The binder covered a largely helical surface of the damage-inducible protein DinB from Bacteroidota, where aromatic and small side chains formed a hydrophobic patch bordered by charged residues.

Target sequence: MKSLFFELFAYNLDCNKRLITAFLSAGENVPDKSKKLFHHILTAHHVWNARLSGVAPAYGVWEAVPAVLEEKVNEENHILTGKILRQKDLSEIIDYKTSKGAPYSNNIRNILFHVVNHSTYHRGQIAMDFRDSGLEPLVTDYIFYKR

Starting binder, a 77-residue minibinder: MLLNHKEIKDFLKKLGIDVKFAETFFIGYVKEKNGKKLTSFEDIEITFDEFKKLAKDFYDDSDFDEKFDKIKKEALQ

Here is the predicted structure of the unmutated complex.
């Protein structure tokens, strides 16, 4: 089970790195919706890592990320997720509160799957937004990464 | 004894572990340990014990220790 998650998060890291490169190449042509969604991918991952680690997050889930910090946040997310995967039992239950204070609990396995699935969902939205804006969409199909 | 990036890659290949995925987590581990001073995988150095611990998480079969020890023995000849 852990080996699958290591592969999924390596894939997730690579996809986000490719998005950062695509944003640099498009410059001012990056659509506003795509920026917000990509920053949300980064900050949502950060917030989940903070919840899993029992610490306060440094970003809100819709907070803008300055372009100069995108790579740093992506890398820090990856490092901390790697630590969680090495040190924690994936069946452990985590109690947390949403940004609105509602209490929930779930196991680490479900939370980590959510991070990858949520990121993939929003990257699909970004690809559509790029196409609608006349930009080349980023192809992030998992099976192509495994080739 | 410290393993360099070439030795790590070769060992991972012999274990049947995809080097592409494992590298990003090996880099992440060293950056966490050493305060993020590592700049590329090509500068990585880790002990056999660190490597064994990290590599085990990428290995799906129950024969990891046996296979690891065999590869290590052959590498030290």
């Amino acid at each position: 089970m852990k080996s699958l998650f290591f592969e999924l998060f390596a894939y997730n890291l690579d996809c986000n790195k490719r998005l950062i490169t695509a944003f640099l190449s498009a410059g001012e042509n990056v659509p506003d919706k795509s920026k917000k969604l990509f920053h949300h991918i980064l900050t949502a991952h950060h917030v989940w890592n903070a919840r899993l680690s029992g610490v306060a997050p440094a970003y809100g889930v819709w907070e803008a990320v300055p372009a100069v910090l995108e790579e740093k946040v992506n890398e820090e997310n990856h490092i901390l997720t790697g630590k969680i995967l090495r040190q924690k039992d994936l069946s452990e239950i985590i109690d947390y509160k949403t940004s609105k204070g509602a209490p929930y609990s779930n196991n680490i396995r479900n939370i980590l799957f959510h991070v990858v699935n949520h990121s993939t969902y929003h990257r699909g939205q970004i690809a559509m937004d790029f196409r609608d804006s006349g930009l080349e969409p980023l192809v992030t199909d998992y099976i192509f990464y495994k080739r | 004894m410290l393993l360099n990036h070439k030795e790590i890659k070769d060992f991972l290949k012999k274990l049947g572990i995809d080097v592409k995925f494992a590298e990003t987590f090996f880099i992440g581990y060293v950056k966490e340990k050493n305060g993020k001073k590592l700049t590329s995988f090509e500068d990585i150095e880790i002990t056999f014990d660190e490597f064994k611990k990290l590599a085990k998480d990428f290995y799906d079969d129950s024969d990891f220790d046996e296979k690891f020890d065999k590869i290590k023995k052959e590498a030290l000849q």

The binder laid its second helix across the target's Phe6, Ala10, His78 and Gly82, while its third helix approached Ser3 and Phe6. All structures and binding outcomes described here were computed, not measured. Each mutant was compared with its parent, the best design up to that point.

## Mutant 1: K20F+F21K

The predicted affinity of K20F+F21K was lower than the parent's. In the binder's second helix, Lys20 had hydrogen-bonded to the backbone of target Tyr145, and Phe21 had rested against Glu7, Ala10, Tyr145 and Lys146. The mutant could not be placed reliably, perhaps because a charge now occupied a partly nonpolar site.

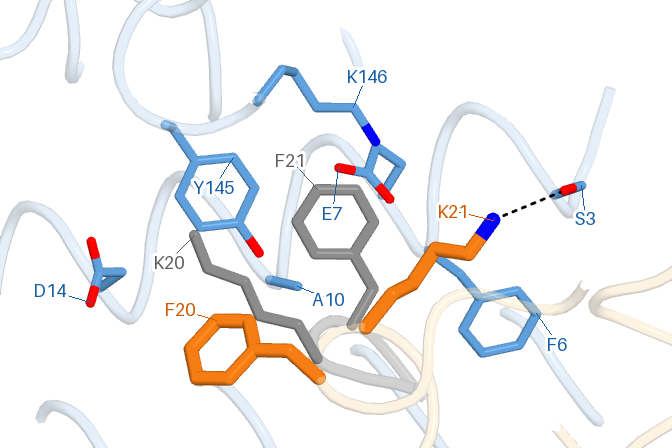
K20F+F21K near target Glu7, Ala10, Tyr145 and Lys146, with old side chains gray, new ones orange and target residues blue. The close-ups each come from a single predicted structure, whose polar contacts are dashed; the description keeps to bonds found in a majority of the models.

## Mutant 2: E23K+F25W+I27V

E23K+F25W+I27V left predicted binding about where it was. Binder positions 23 and 27 made no lasting contact before or after. Trp25 kept most of the phenylalanine's neighbors, traded target Ala10 for Thr81, and hydrogen-bonded to the backbone of Phe6. Binder Glu32 gained target Ile79 while binder Tyr29 lost Arg86, so gains and losses may have cancelled.

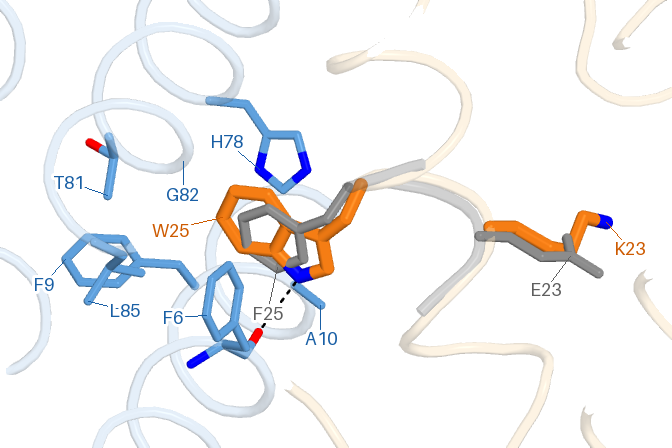
F25W and E23K, with target Phe6, Phe9, His78 and Thr81.

## Mutant 3: Y29L+E32I

The Y29L+E32I complex was modelled as less tight than the parent's. Farther along the second helix, binder Tyr29 had leaned on target Arg86, and Glu32 had formed salt bridges with Lys83 and Arg86. No dependable pose emerged, plausibly because aliphatic side chains could not complement this positive edge.

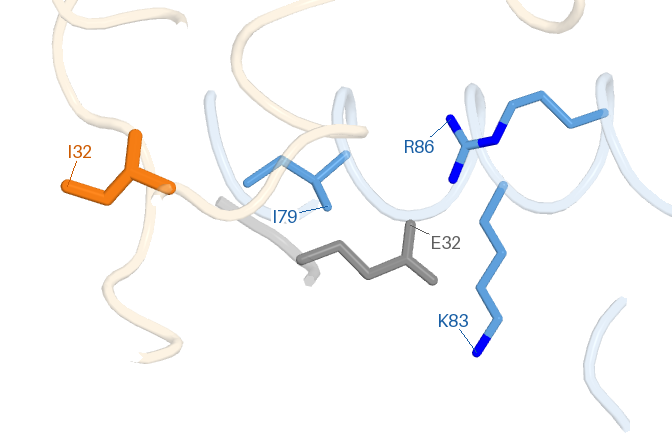
E32I overlaid on the parent's pose, beside target Ile79, Lys83 and Arg86.

## Mutant 4: T24D+K31S+E42D

For T24D+K31S+E42D, the computed verdict was detrimental. Binder Thr24 had touched target Leu13 and hydrogen-bonded to His78, and binder Lys31 had paired with Glu75; the loop residue Glu42 had no regular partner. The mutant's position was uncertain, and either a charge beside Leu13 or the missing lysine could have been responsible.

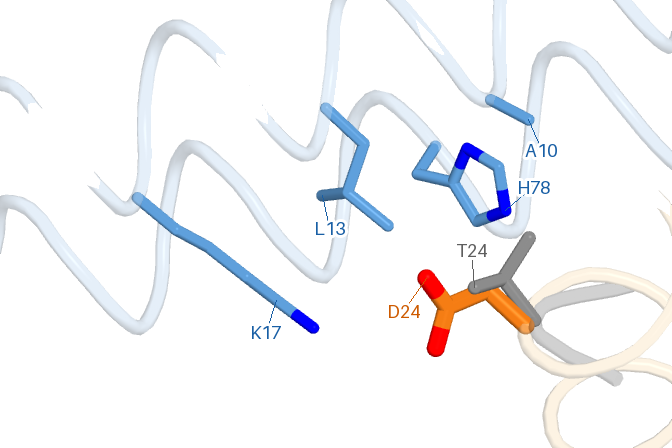
T24D near target Leu13 and His78.

## Mutant 5: F21M+E32R+D57A

F21M+E32R+D57A reduced predicted affinity. It replaced the binder's ring beside target Ala10, shortened third-helix Asp57 beside Phe6, and reversed the charge facing Lys83 and Arg86. Repulsion there was a reasonable suspect, but no convincing complex was available to separate the effects.

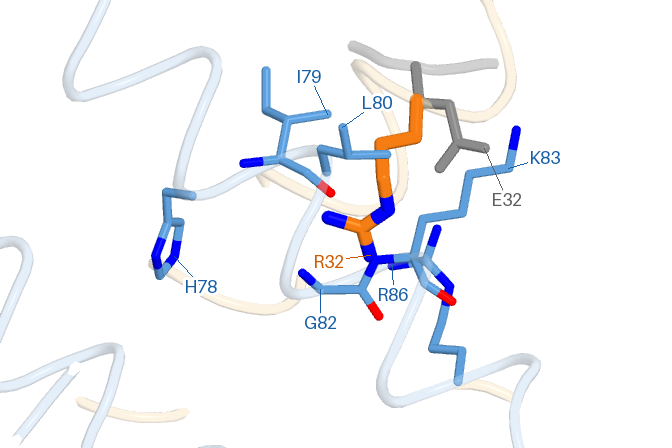
E32R superimposed on the parent's pose, near target Lys83 and Arg86.

## Mutant 6: F21V

The F21V mutant's predicted affinity was far higher than the parent's. Binder Val21 kept target Glu7 and Ala10, gave up Tyr145 and Lys146, and reached Phe6. In a nearby binder loop, Asp18 gained a salt bridge to Lys146. The ring had probably been too bulky, and a compact hydrophobic group let the helix settle. This mutant became the parent.

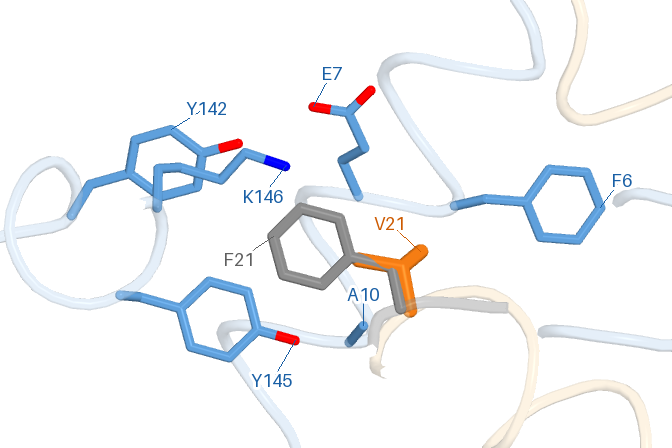
F21V among target Phe6, Glu7, Ala10, Tyr145 and Lys146.

## Mutant 7: D57L+F58M

D57L+F58M greatly strengthened predicted binding. Both third-helix positions stayed against target Phe6. Binder Leu57 also met Arg86 and made a backbone hydrogen bond with Ser3, while binder Leu54 now touched Phe6 and Arg86. A nonpolar cluster probably covered the target's ring better than one containing a carboxylate, although neither mutation was tested alone. Both were carried forward.

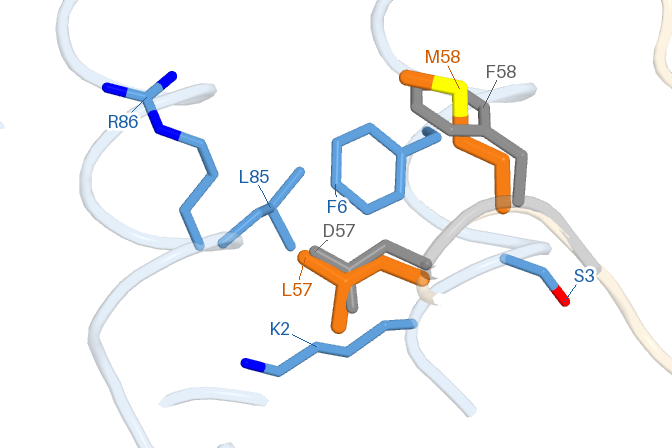
D57L+F58M beside target Ser3, Phe6 and Arg86.

## Mutant 8: T24S

The T24S complex was predicted to be about as tight as the parent's. Binder Ser24 preserved the hydrogen bond to target His78 but lost touch with Leu13, suggesting that threonine's methyl group contributed little. The parent kept Thr24.

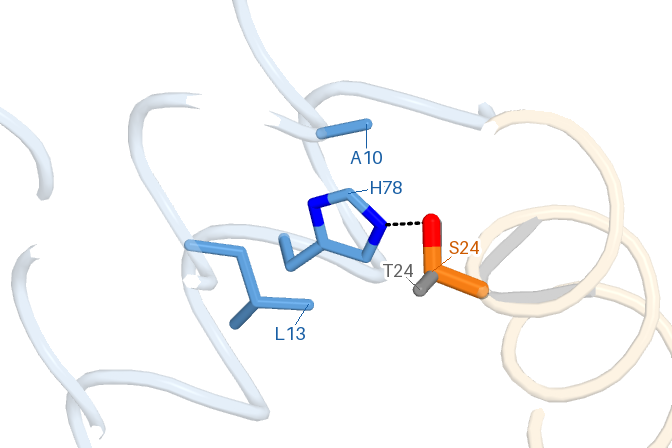
T24S near target Leu13 and His78.

## Mutant 9: V21Y+F25L

V21Y+F25L was computed to be strongly detrimental. Binder Val21 had sat against target Phe6, Glu7, Ala10 and Tyr145, and Phe25 against Phe6, His78 and Gly82. No reliable arrangement was found. Crowding at the first site and underfilling at the second were both possible.

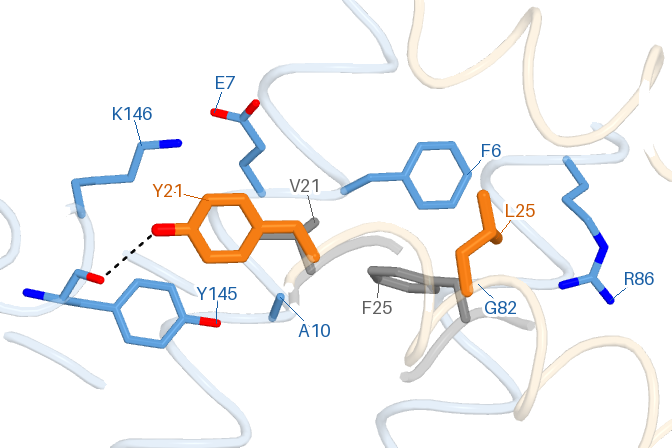
V21Y+F25L near target Phe6, Ala10, Gly82 and Tyr145.

## Mutant 10: E32D

The E32D substitution sharply reduced predicted affinity. Binder Glu32 had bridged to target Lys83 and Arg86, whereas the mutant had no well-defined pose. Aspartate carries the same charge, so its shorter reach or lower helix propensity probably explained the loss.

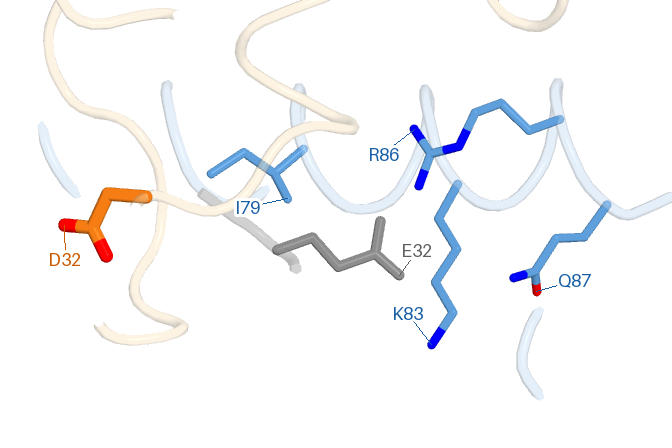
E32D laid onto the parent's pose, facing target Lys83 and Arg86.

## Mutant 11: F25T+Y29L+E32D

Modelled affinity was far lower for F25T+Y29L+E32D than for the parent. The binder lost its rings against target Phe6 and Arg86, and could not be positioned with confidence. Because E32D alone had been so costly, the result said little about the other mutations.

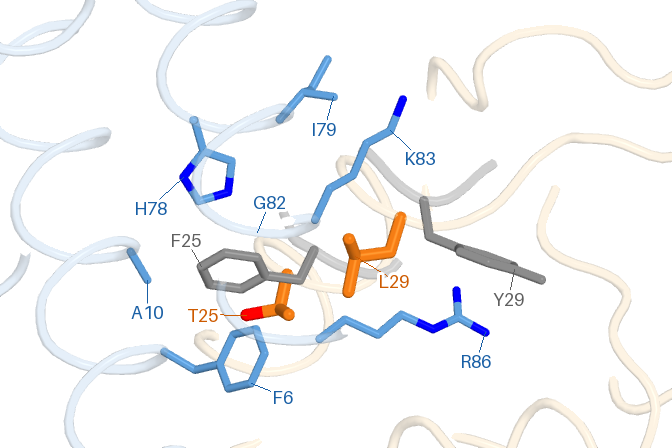
F25T and Y29L near target Phe6, His78, Gly82 and Arg86.

## Mutant 12: F25W+K37D+D60A

F25W+K37D+D60A strengthened predicted binding. Binder Trp25 added target Phe9 and Thr81 to the phenylalanine's contacts and donated a hydrogen bond to the backbone of Phe6. In the binder's loops, position 37 remained without a partner, and Ala60 only grazed Ser3, to which Asp60 had hydrogen-bonded. Binder Val21 lost target Phe6, Glu32 lost its bridge to Lys83, and binder Asp18 and Lys20 came near like charges.

The larger ring offered an appealing explanation, but it had brought no net gain in mutant 2 and was not isolated here. All three mutations entered the parent.

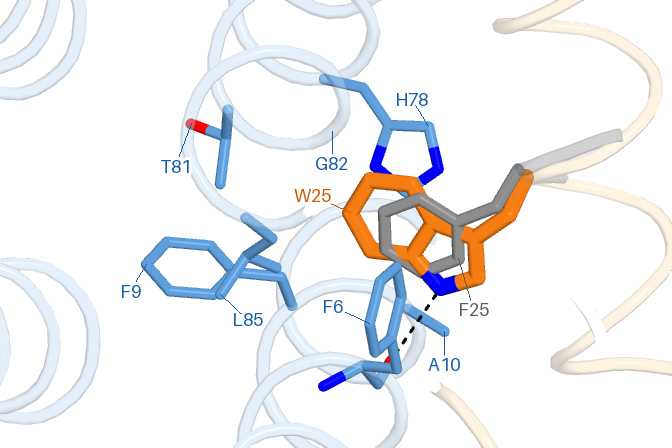
F25W among target Phe6, Phe9, His78, Thr81 and Gly82.

## Mutant 13: V21K+W25T+E32D

The V21K+W25T+E32D complex was predicted to be much looser than the parent's, and its geometry was unresolved. The mutations put a charge by target Ala10, removed the indole beside Phe6, and shortened the acid facing Arg86. Any of these could have disrupted the second helix's fit.

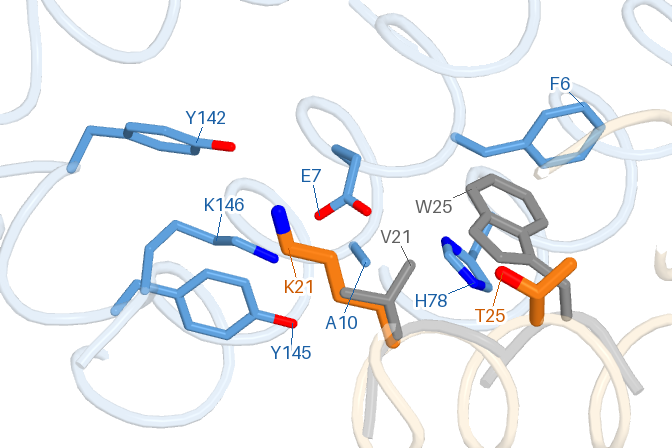
W25T and V21K overlaid on the parent's pose, near target Phe6, Ala10 and His78.

## Mutant 14: K31F+A60S

The computed effect of K31F+A60S was unfavorable. Binder Phe31 retained the lysine's contact with target Ile79 but could not replace its salt bridge to Glu75, the likeliest source of the loss. Ser60, like alanine, merely brushed target Ser3. Binder Glu32 regained its bridge to Lys83 while leaving Ile79.

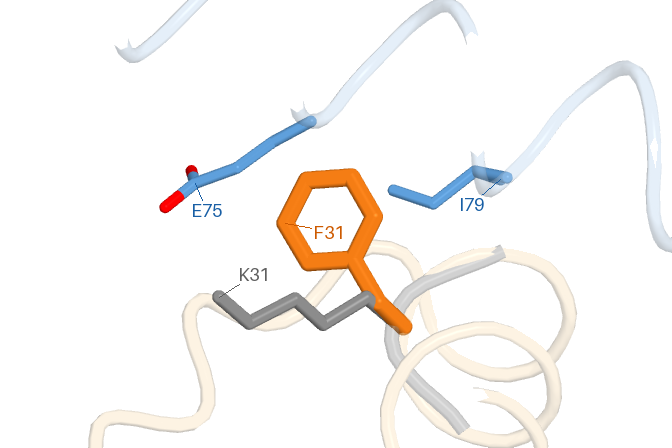
K31F beside target Glu75 and Ile79.

## Mutant 15: L54K+L57M

L54K+L57M greatly lowered predicted affinity. Both binder leucines had lain against target Phe6 and Arg86, and no trustworthy pose remained without them. Lysine probably suited neither the ring nor the positive arginine, but methionine's share was unknown.

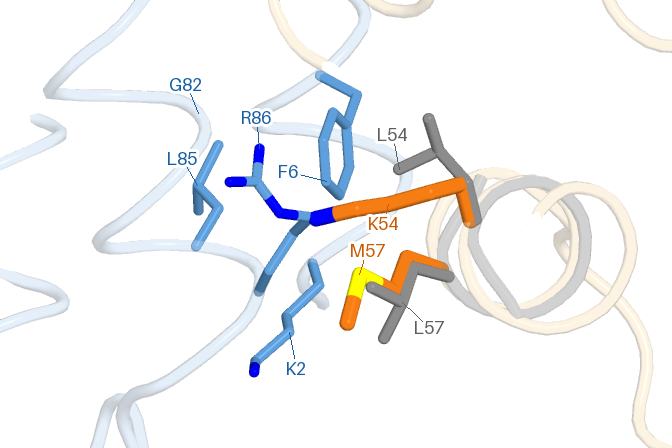
L54K+L57M superimposed on the parent's pose, near target Phe6 and Arg86.

## Mutant 16: K20R+G28Q+K36Y

K20R+G28Q+K36Y appeared in the models to have far lower affinity than the parent. Binder Arg20 kept the lysine's interactions with target Tyr145, and position 36 had no stable contact either way. Gln28 pressed against target His78 and Ile79, where glycine had only skimmed Ile79. Binder Thr24 lost His78 and Tyr29 lost Arg86, suggesting that the added bulk displaced the helix.

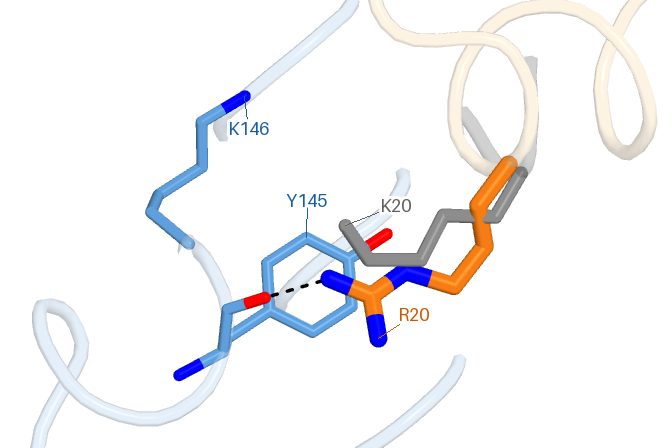
K20R beside target Tyr145 and Lys146.

## Mutant 17: D18L+E32F+K36R

D18L+E32F+K36R weakened predicted binding severely. Binder Leu18 still touched target Lys146, and Phe32 still touched Ile79 and Lys83, but the salt bridges to Lys146 and Arg86 were gone. Binder Arg36 made only glancing contact with Glu75 and Ile79. Nonpolar contact apparently could not replace charge pairing at these edges.

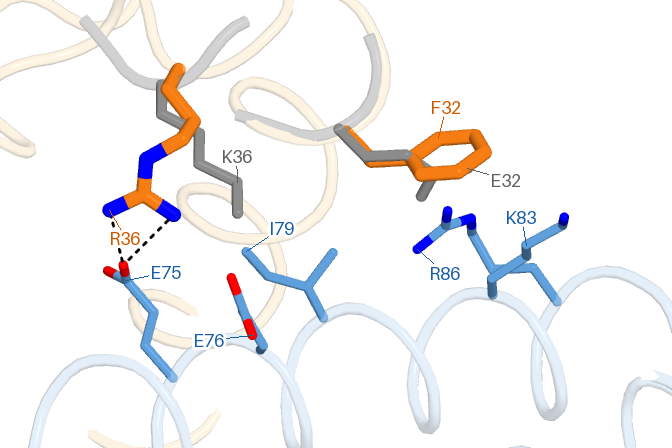
E32F and K36R near target Glu75, Ile79, Lys83 and Arg86.

## Mutant 18: G28I+A60Q

The G28I+A60Q complex was expected to be far less tight than the parent's. Binder Gln60 gained a hydrogen bond to target Glu7, and Ile28 lodged against His78 and Ile79. As in mutant 16, binder Thr24 lost His78. The same loss with chemically different side chains pointed to a shortage of room at position 28, although neither was tested alone.

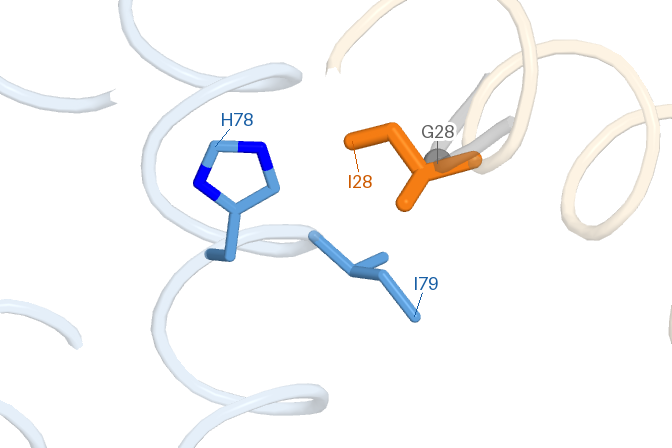
G28I against target His78 and Ile79.

## Mutant 19: V21Y

For V21Y, the computed verdict was strongly detrimental. Binder Tyr21 touched the same target residues as valine, Glu7, Ala10 and Tyr145, but binder Asp18 lost its salt bridge to Lys146. That bridge had also been absent with Phe21, so a ring here probably held this end of the helix away from the target.

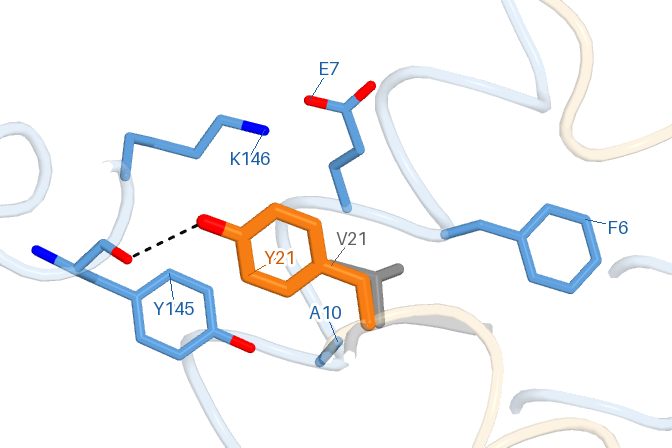
V21Y among target Glu7, Ala10, Tyr145 and Lys146.

## What the predictions favored

The best design was mutant 12, which carried F21V, F25W, K37D, D57L, F58M and D60A and was predicted to bind far better than the starting binder.

Final sequence: MLLNHKEIKDFLKKLGIDVKVAETWFIGYVKEKNGKDLTSFEDIEITFDEFKKLAKLMYADSDFDEKFDKIKKEALQ

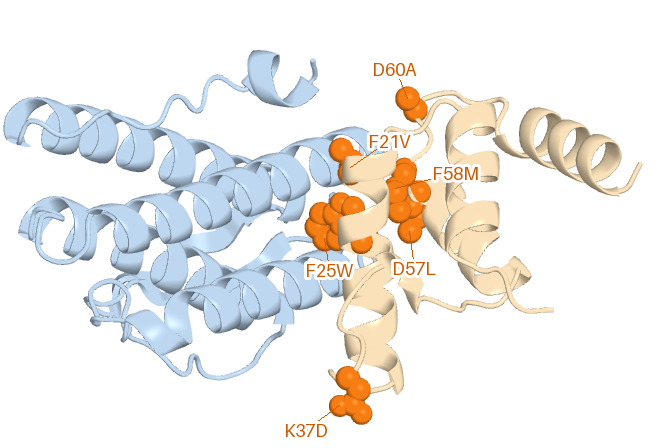
The final complex, with the target pale blue, the binder pale orange and side chains that differ from the start as orange spheres.

The predictions favored a closely fitted hydrophobic center. Binder position 21 did best with compact valine against target Ala10, and position 25 accommodated phenylalanine or tryptophan between Phe6, His78 and Gly82. Leu54, Leu57 and Met58 of the binder completed the cover over target Phe6. A small hydroxyl residue at binder position 24 served target His78, and glycine at 28 appeared to leave room for that contact.

At the rim, the models favored complementary charges: binder Glu32 for target Arg86, Lys31 for Glu75, and Asp18 for Lys146, with binder Lys20 and Tyr29 resting on Tyr145 and Arg86. The clearest changes to avoid were a ring at binder position 21 and aspartate at 32, each tested alone. Combined mutations also argued against bulk at 28, positive charge at 21 or 54, and nonpolar replacements for the salt bridges.